# Recognizing a proline-rich surface on enoyl-CoA hydratase

This site on enoyl-CoA hydratase poses a problem of mixed chemistry. Proline rings and other nonpolar side chains lie among positively charged residues and exposed backbone. A binder has to cover the nonpolar surface without leaving polar groups buried and unpaired.

Target sequence: MTDTTALPVRPASFDELTALIGKELGPTDWHDVTQERVNAFADATGDHQWIHIDPERAAASPLGGTIAHGLYSLSLGPALSSTLLRFDGFAHSLNYGYNKVRFPAPVPVGSRIRMRATVQSAEQVGGGIQVTMSQVVEREGSDKPVVVSESVARVVEAG

Starting minibinder, 65 residues: MTLEELKELADNGELTMDHLSDEIIQEVKDHYKEDFGIDFGKYSLSTQDLKELMVYLASMYYQNQ

Backbone model:
């Protein structure tokens, strides 16, 4: 193994997790933010505010077009992060939530977005390990992130 | 209203037009025009849609202060 930049990385122990601390992973491939996908998210969640699902009304407003829900972009996190880092080398893993979520910028429908992530900490807790990851979702053509989050996983070593 | 009060209202989904002074509205308009090309300059806030959009953008703005 001569290339440490191969993604996803697959740590399988506390020591391997701590070796990743501070090391930025990514970016992922681009994800296309389409009206069809935003509409599906609206249907699933019940958030049909016109700014997300009504292109004619949004185009007639200062927005100039619809924007994705902030939570649409956040909800992509597990899929995007799995192309960067996987916990399948552990006996168990649990999405334990987030310490922080912010949506600093709108995401126009038609945009492309992608994630970069960094392991911020790994701490042994009870019989497992709590891992925090800093996650930033960026939009093509913008220097402002569209999601900034710190995700929390709890994992248990195999064996 | 203090910055901290506006942030709390925004975080809780409770921010409304009544919380937004003319000075705050202009600050939010300037931010989104400069950084994102969202320009209220030709629109008055006289319609419900424009008020809803202003509240949405102000909420995003204060959630990130």

The binder's third helix runs from the target's Trp50 to its Arg102, which the first helix also reaches. The second helix lies beside the target's Pro106 and Lys144, and the following loop covers the target's Pro62. The structures are computed rather than measured, so every effect on binding is a prediction. Each round applies script-chosen edits to the running best, initially the starting binder.

## Round 1: N64V

The binder's Asn64, in helix 3, rests against the target's Arg102 and Pro104 and hydrogen-bonds to its Phe103 backbone. N64V is predicted to weaken binding greatly and is dropped. Valine retains only the Pro104 contact, probably because it has no side-chain amide to pair with the backbone.

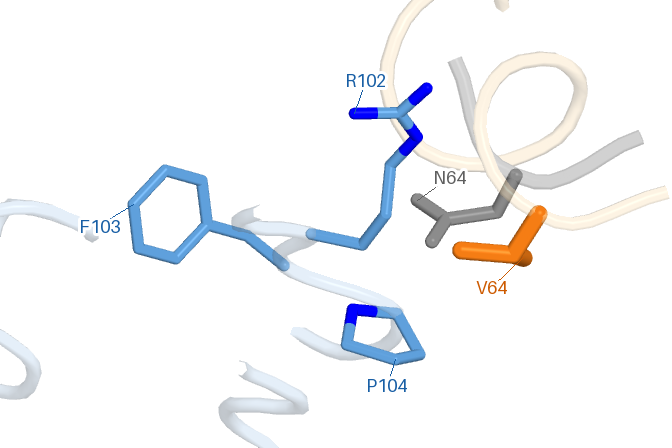
N64V beside the target's Arg102, Phe103 and Pro104, with the old side chain gray, the new one orange and target residues blue. Each close-up shows one of several predicted models, with close polar atoms joined by dashes; the discussion ignores those that don't recur across predictions.

## Round 2: G37Y

G37Y replaces a loop glycine that only grazes the target's Pro62. The variant underperforms badly in silico and is discarded. Tyrosine finds no lasting contact, so the contacts explain little. Glycine may permit a turn out of helix 2 that other residues strain to adopt.

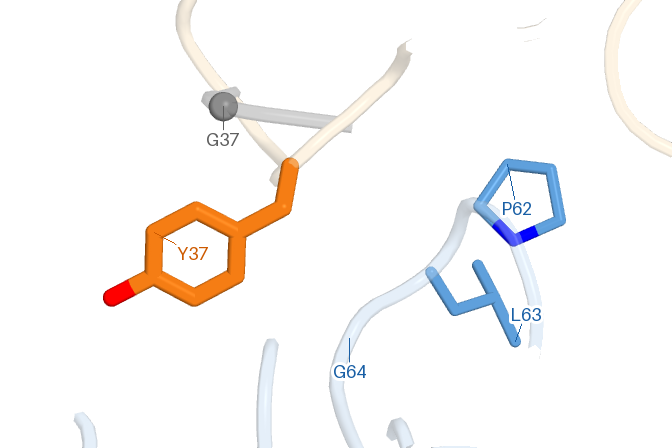
G37Y near the target's Pro62, Leu63 and Gly64, with the old binder laid onto the new pose.

## Round 3: D11E, F36K and G37Y

D11E lengthens the acid paired with the target's Arg102, F36K replaces a ring lying against its Ala105, Pro106 and Lys144, and G37Y recurs near its Pro62. Binding is predicted to weaken sharply, and the starting design stays. The variant cannot be placed reliably. Lysine may repel the target's Lys144, though G37Y alone could account for a large loss.

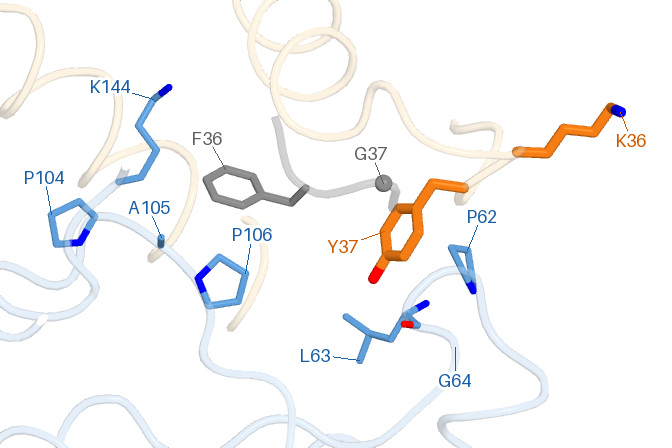
F36K and G37Y laid onto the earlier pose, near the target's Pro62, Pro106 and Lys144.

## Round 4: Y32F

Y32F removes the hydroxyl from a helix 2 ring that brushes the target's Pro106. It outperforms the start in silico and becomes the running best. The contact remains marginal and offers no clear explanation. Perhaps a wholly nonpolar ring sits better beside proline or within the binder itself.

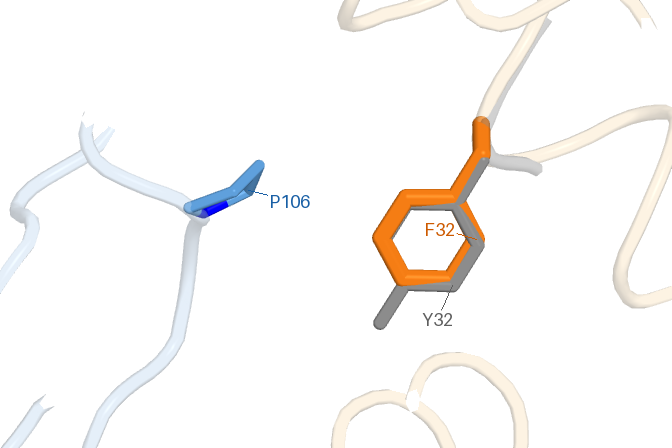
Y32F beside the target's Pro106.

## Round 5: F36D, S46E and Q63E

F36D replaces the ring against the target's Ala105, Pro106 and Lys144. S46E alters a loop residue with no stable contact, and Q63E one whose backbone hydrogen-bonds to the target's Arg102. Together they are predicted to strengthen binding, and all are carried forward.

The binder's Asp36 touches the target's Pro106 and forms a salt bridge with its Lys144, while contacts at the other edited positions are unchanged. The binder's His31 and Asp35 also engage Lys144, and its Phe32 settles onto Pro106. Charge pairing plausibly seats helix 2 better, although no single edit can be credited.

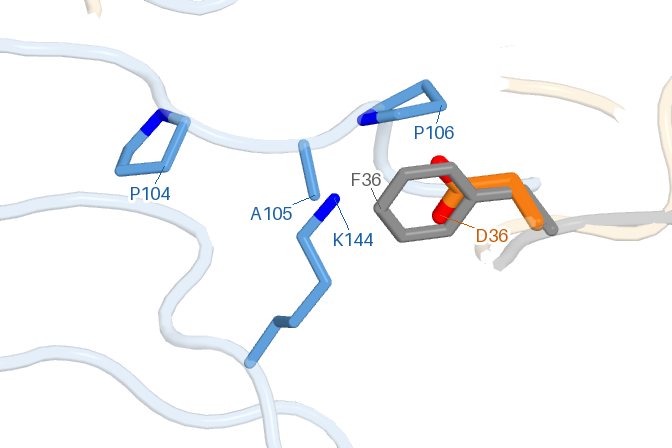
F36D among the target's Pro104, Ala105, Pro106 and Lys144.

## Round 6: F40M

The binder's Phe40, in the loop, leans on the target's Pro62. F40M underperforms in silico and is set aside. Methionine still reaches that proline, but the binder's Tyr43 loses a hydrogen bond to the target's Ala60 backbone. A flexible chain may support the loop less well than a ring.

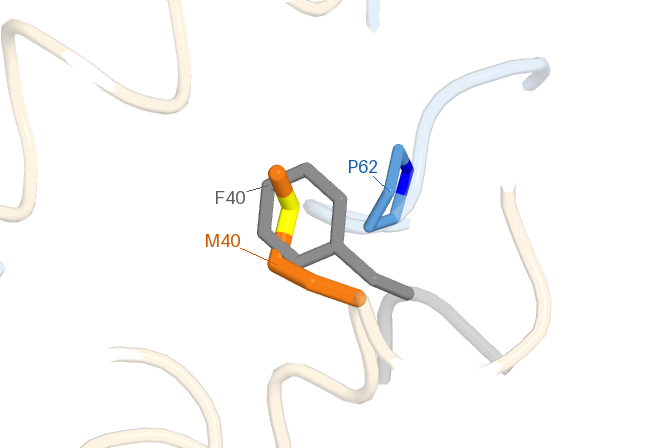
F40M against the target's Pro62.

## Round 7: D36F, E52D and E63Q

D36F removes an acid paired with the target's Lys144, E52D shortens one hydrogen-bonded to its Trp50, and E63Q restores glutamine beside its Arg102. The set is predicted to weaken binding and is not kept.

The binder's Phe36 packs as it once did, but the salt bridge and the neighboring contacts gained in round 5 vanish. Its Asp52 seems too short to reach the tryptophan, while its Gln63 keeps the backbone bond. Either region could explain the decline.

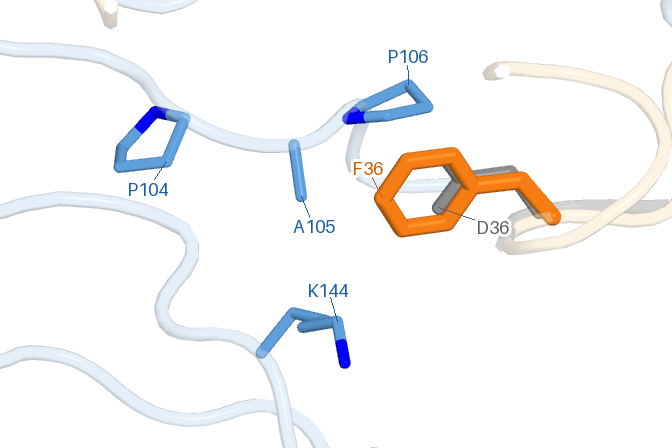
D36F among the target's Pro104, Ala105, Pro106 and Lys144.

## Round 8: D22E

D22E lengthens a helix 2 acid that has no persistent contact with the target. Predicted binding is essentially unchanged, and the running best stands. Glutamate finds no partner either, so this conservative exchange probably goes unfelt at the interface.

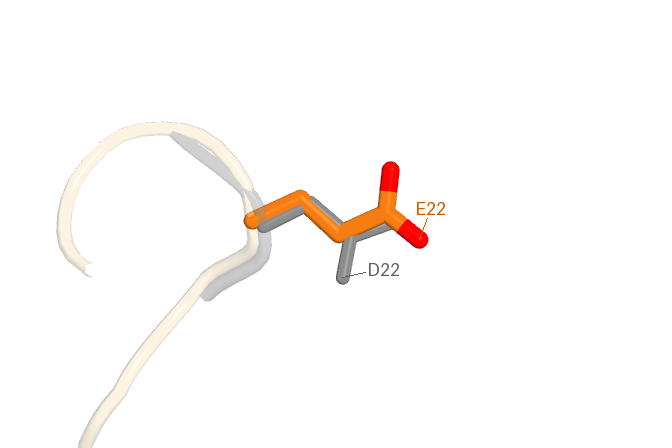
D22E, with no target residue close enough to be drawn.

## Round 9: H31Q, D35Y and N64Y

H31Q and D35Y replace residues that hold the target's Lys144 by hydrogen bond and salt bridge, respectively. N64Y replaces the amide bonded to the target's Phe103. In silico the variant underperforms by a wide margin and is rejected. These polar links all disappear, though the tyrosines still touch the target's Lys144 and Pro104. Packing apparently cannot compensate.

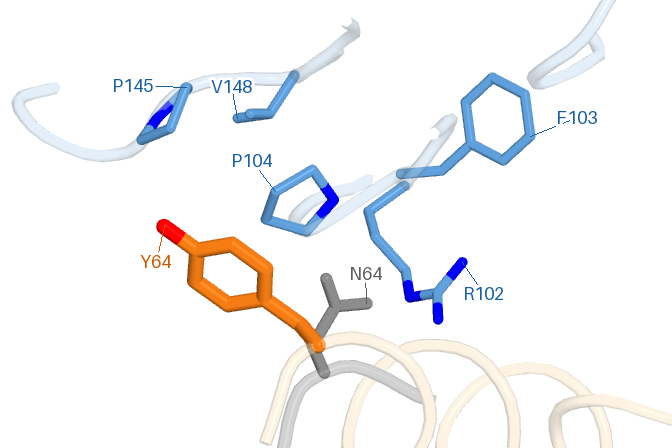
N64Y near the target's Arg102, Phe103 and Pro104.

## Round 10: D11Y, Y43V and E63Y

D11Y and E63Y change partners of the target's Arg102, while Y43V removes a ring touching its Ala60, Ser61 and Pro62. The combination is predicted to weaken binding severely and is dropped. The binder's Tyr11 and Val43 lose touch with the target. Its Tyr63 bonds to the target's Val101 backbone and lies against Arg102, seemingly too little to repay the lost salt bridge and loop packing.

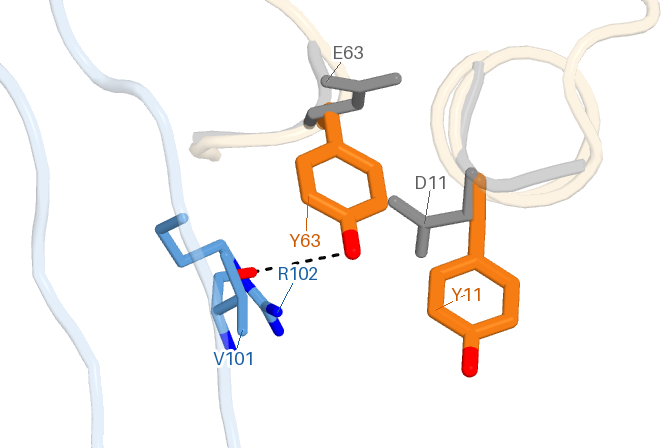
E63Y and D11Y near the target's Val101 and Arg102.

## Round 11: D36E, Y56F and N64Y

D36E lengthens an acid paired with the target's Lys144, Y56F trims a ring on its Ile51 and Ile67, and N64Y replaces the amide at its Phe103. This variant falls far short in silico, leaving the running best in place.

The binder's Glu36 switches to the target's Arg139, and its Phe32 comes away from the target's Pro106. The trimmed ring keeps its contacts, but the backbone bond to Phe103 is gone. Round 1 makes that loss a likely contributor.

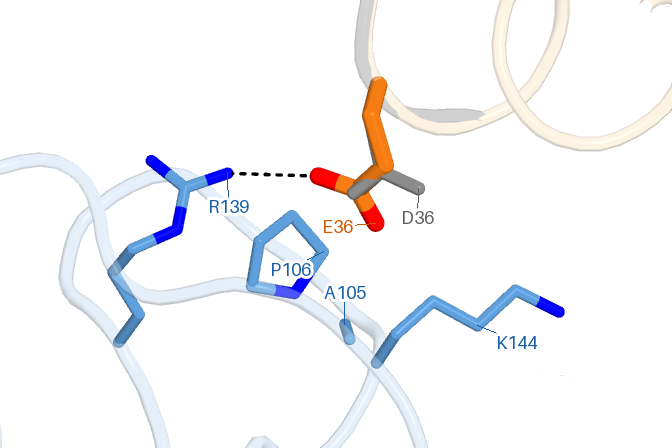
D36E near the target's Pro106, Arg139 and Lys144.

## Round 12: D49E, L53A and N64I

D49E alters the acid that meets the target's Trp50 and Arg57. L53A truncates a leucine nestled against the target's Trp50, Pro62 and Leu63, and N64I removes the amide at its Phe103. Binding is predicted to weaken greatly, so none is retained. No dependable pose emerges, possibly because helix 3 loses support at both ends.

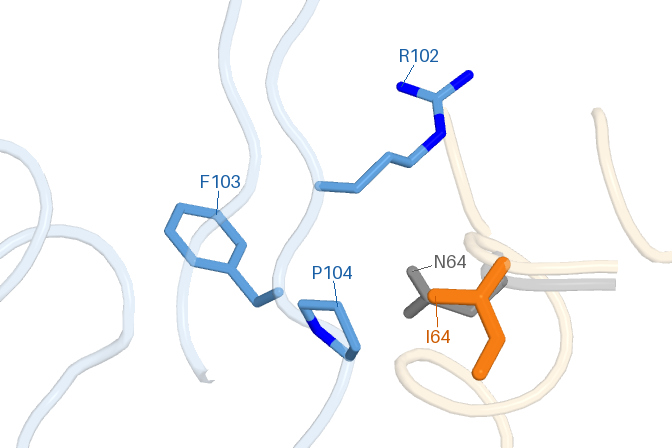
N64I with the target's Arg102, Phe103 and Pro104.

## Round 13: F32I, F40L and Y56H

F32I replaces the ring on the target's Pro106, F40L the ring on its Pro62, and Y56H the ring on its Ile51 and Ile67. The variant underperforms heavily in silico and is discarded. Its placement is uncertain. Smaller or more polar side chains may cover these patches poorly, but their effects cannot be separated.

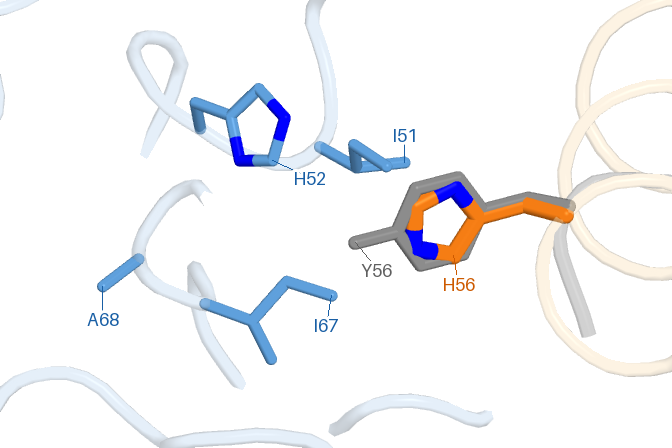
Y56H with the target's Ile51, His52, Ile67 and Ala68.

## Round 14: L50G

The binder's Leu50, early in helix 3, touches the target's Pro62. L50G is predicted to strengthen binding and joins the running best. Glycine makes no lasting contact, and the binder's Tyr43 loses its bond to the target's Ala60, so the contacts do not explain the gain. That bond now looks dispensable, making it a doubtful cause of the decline in round 6.

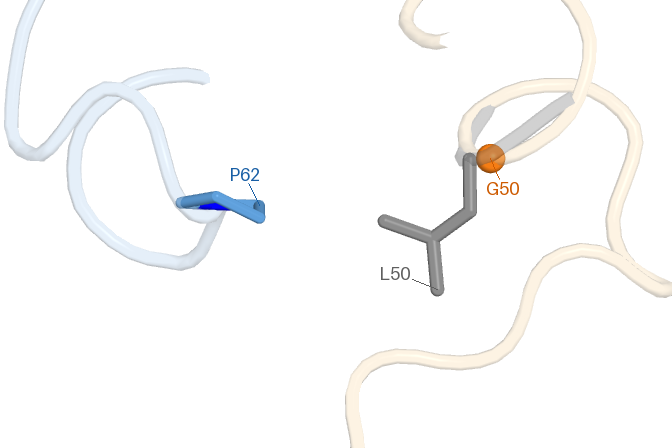
L50G beside the target's Pro62.

## Round 15: D49E

The binder's Asp49 lies against the target's Trp50 and pairs with its Arg57. On its own, D49E underperforms in silico, and aspartate stays. Glutamate preserves both interactions and adds packing against the arginine. The penalty is not evident from the contacts, but a longer chain may cost more to hold in place.

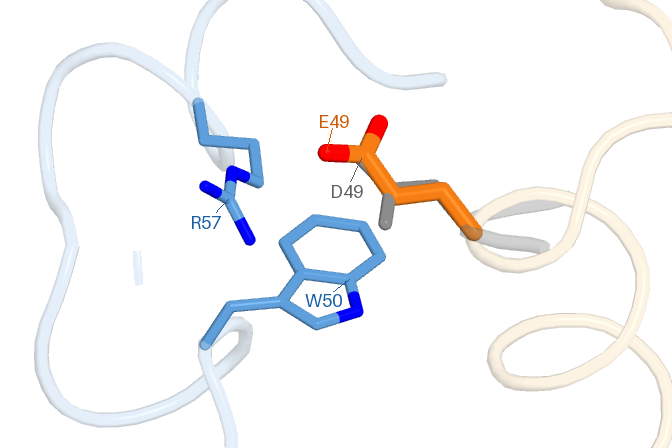
D49E beside the target's Trp50 and Arg57.

## Round 16: E8D, D11E and E63Q

E8D shortens a helix 1 acid with no regular target partner, while D11E and E63Q alter residues bonded to the target's Arg102. Predicted binding holds about level, and the edits are not adopted. Both links to the arginine survive, presumably because either acid can form the salt bridge and the other bond uses the binder's backbone.

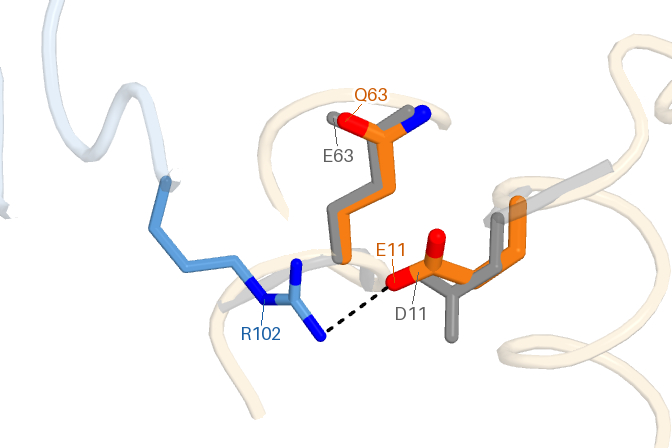
D11E and E63Q around the target's Arg102.

## Round 17: F32R

F32R puts a charged chain in place of the ring on the target's Pro106. It is predicted to weaken binding and is left behind. Arginine hydrogen-bonds to the target's Pro104 backbone, but the proline packing goes, and the binder's Asp36 loses its bridge to the target's Lys144. The new positive charge may compete for that acid.

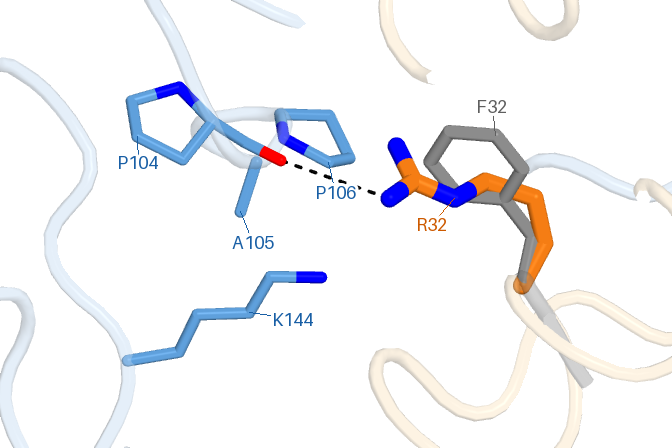
F32R among the target's Pro104, Ala105, Pro106 and Lys144.

## Round 18: D39W, D49L and E63K

D39W enlarges a loop residue that skims the target's Pro62, D49L removes the acid paired with its Arg57, and E63K reverses the charge beside its Arg102. The trio underperforms drastically in silico and is rejected. No reliable pose is found. Stripping negative charge from a binder facing these arginines is a plausible cause.

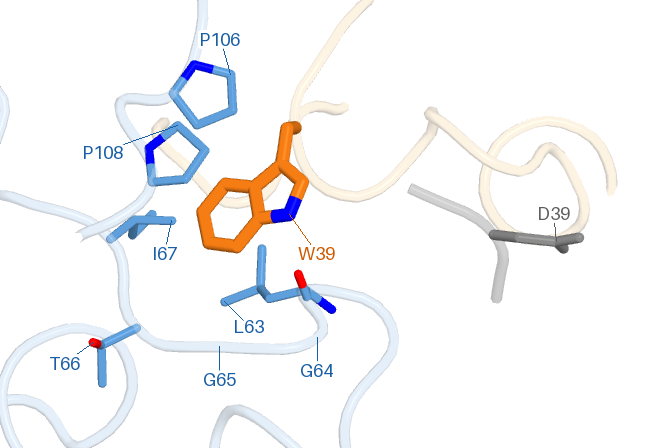
D39W laid onto the earlier pose, near the target's Leu63, Ile67, Pro106 and Pro108.

## Round 19: D35Y, D36F and D39I

D35Y and D36F replace the acids paired with the target's Lys144, and D39I one at the fringe of its Pro62. These edits are predicted to weaken binding greatly and are not kept.

The pose shifts. The binder's Tyr35 spreads over the target's Ala105, Pro106, Pro108 and Arg139, its Ile39 also reaches Pro108, and its Phe36 loses contact. The binder's Asp11, Phe32 and Ile38 part from the target's Arg102, Pro106 and Pro62, respectively. The new contacts appear to come at the expense of the wider fit.

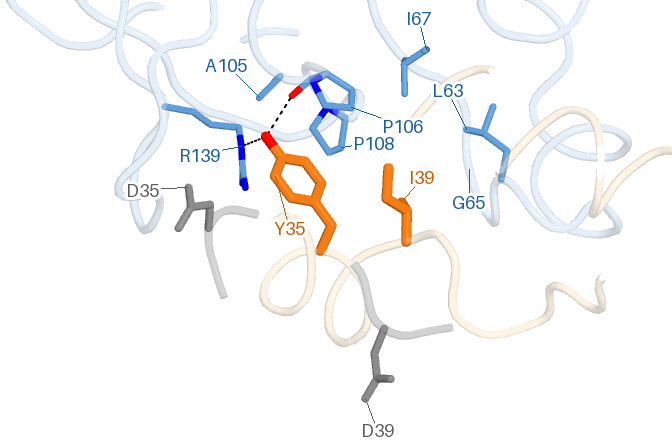
D35Y and D39I near the target's Pro106, Pro108 and Arg139, with the old binder laid onto the new pose.

## The final design

The overall best comes from round 14 and carries Y32F, F36D, S46E, L50G and Q63E. It far outperforms the start in silico, and its interface is predicted with confidence.

Final sequence: MTLEELKELADNGELTMDHLSDEIIQEVKDHFKEDDGIDFGKYSLETQDGKELMVYLASMYYENQ

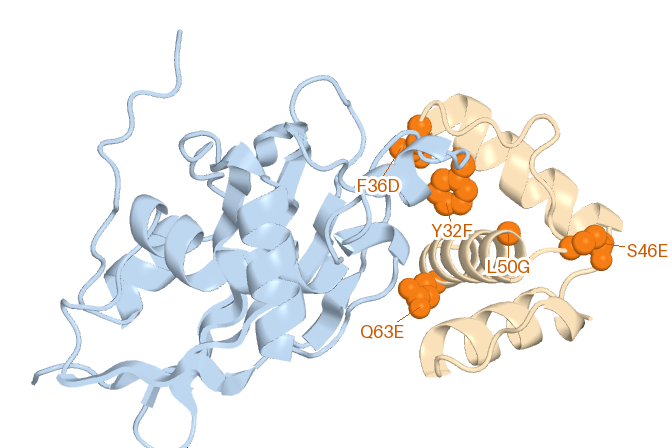
The final complex, with the target pale blue, the binder pale orange and side chains that differ from the start as orange spheres.

## What this target wants from a binder

The predictions favor nonpolar cover for the target's prolines, with phenylalanine at binder position 32 against Pro106 and at position 40 against Pro62. The binder's Ile38, Tyr43, Leu53, Tyr56 and Met60 complete the modeled packing, though none is tested alone.

Around that surface, they favor well-placed polar groups. The clearest cases are the binder's Asn64, bonded to the target's Phe103 backbone, and its short Asp49, paired with the target's Arg57. Combined edits also support aspartates at binder positions 35 and 36 facing the target's Lys144, either acid at position 11 facing its Arg102, and glutamate at position 52 reaching its Trp50. Glycine is preferred to tyrosine at binder position 37 and to leucine at position 50.

The predictions disfavor positive charge near the target's Lys144, hydrophobic replacements for the paired acids, and loss of the amide at binder position 64. Added bulk or extra contacts do not by themselves improve predicted binding.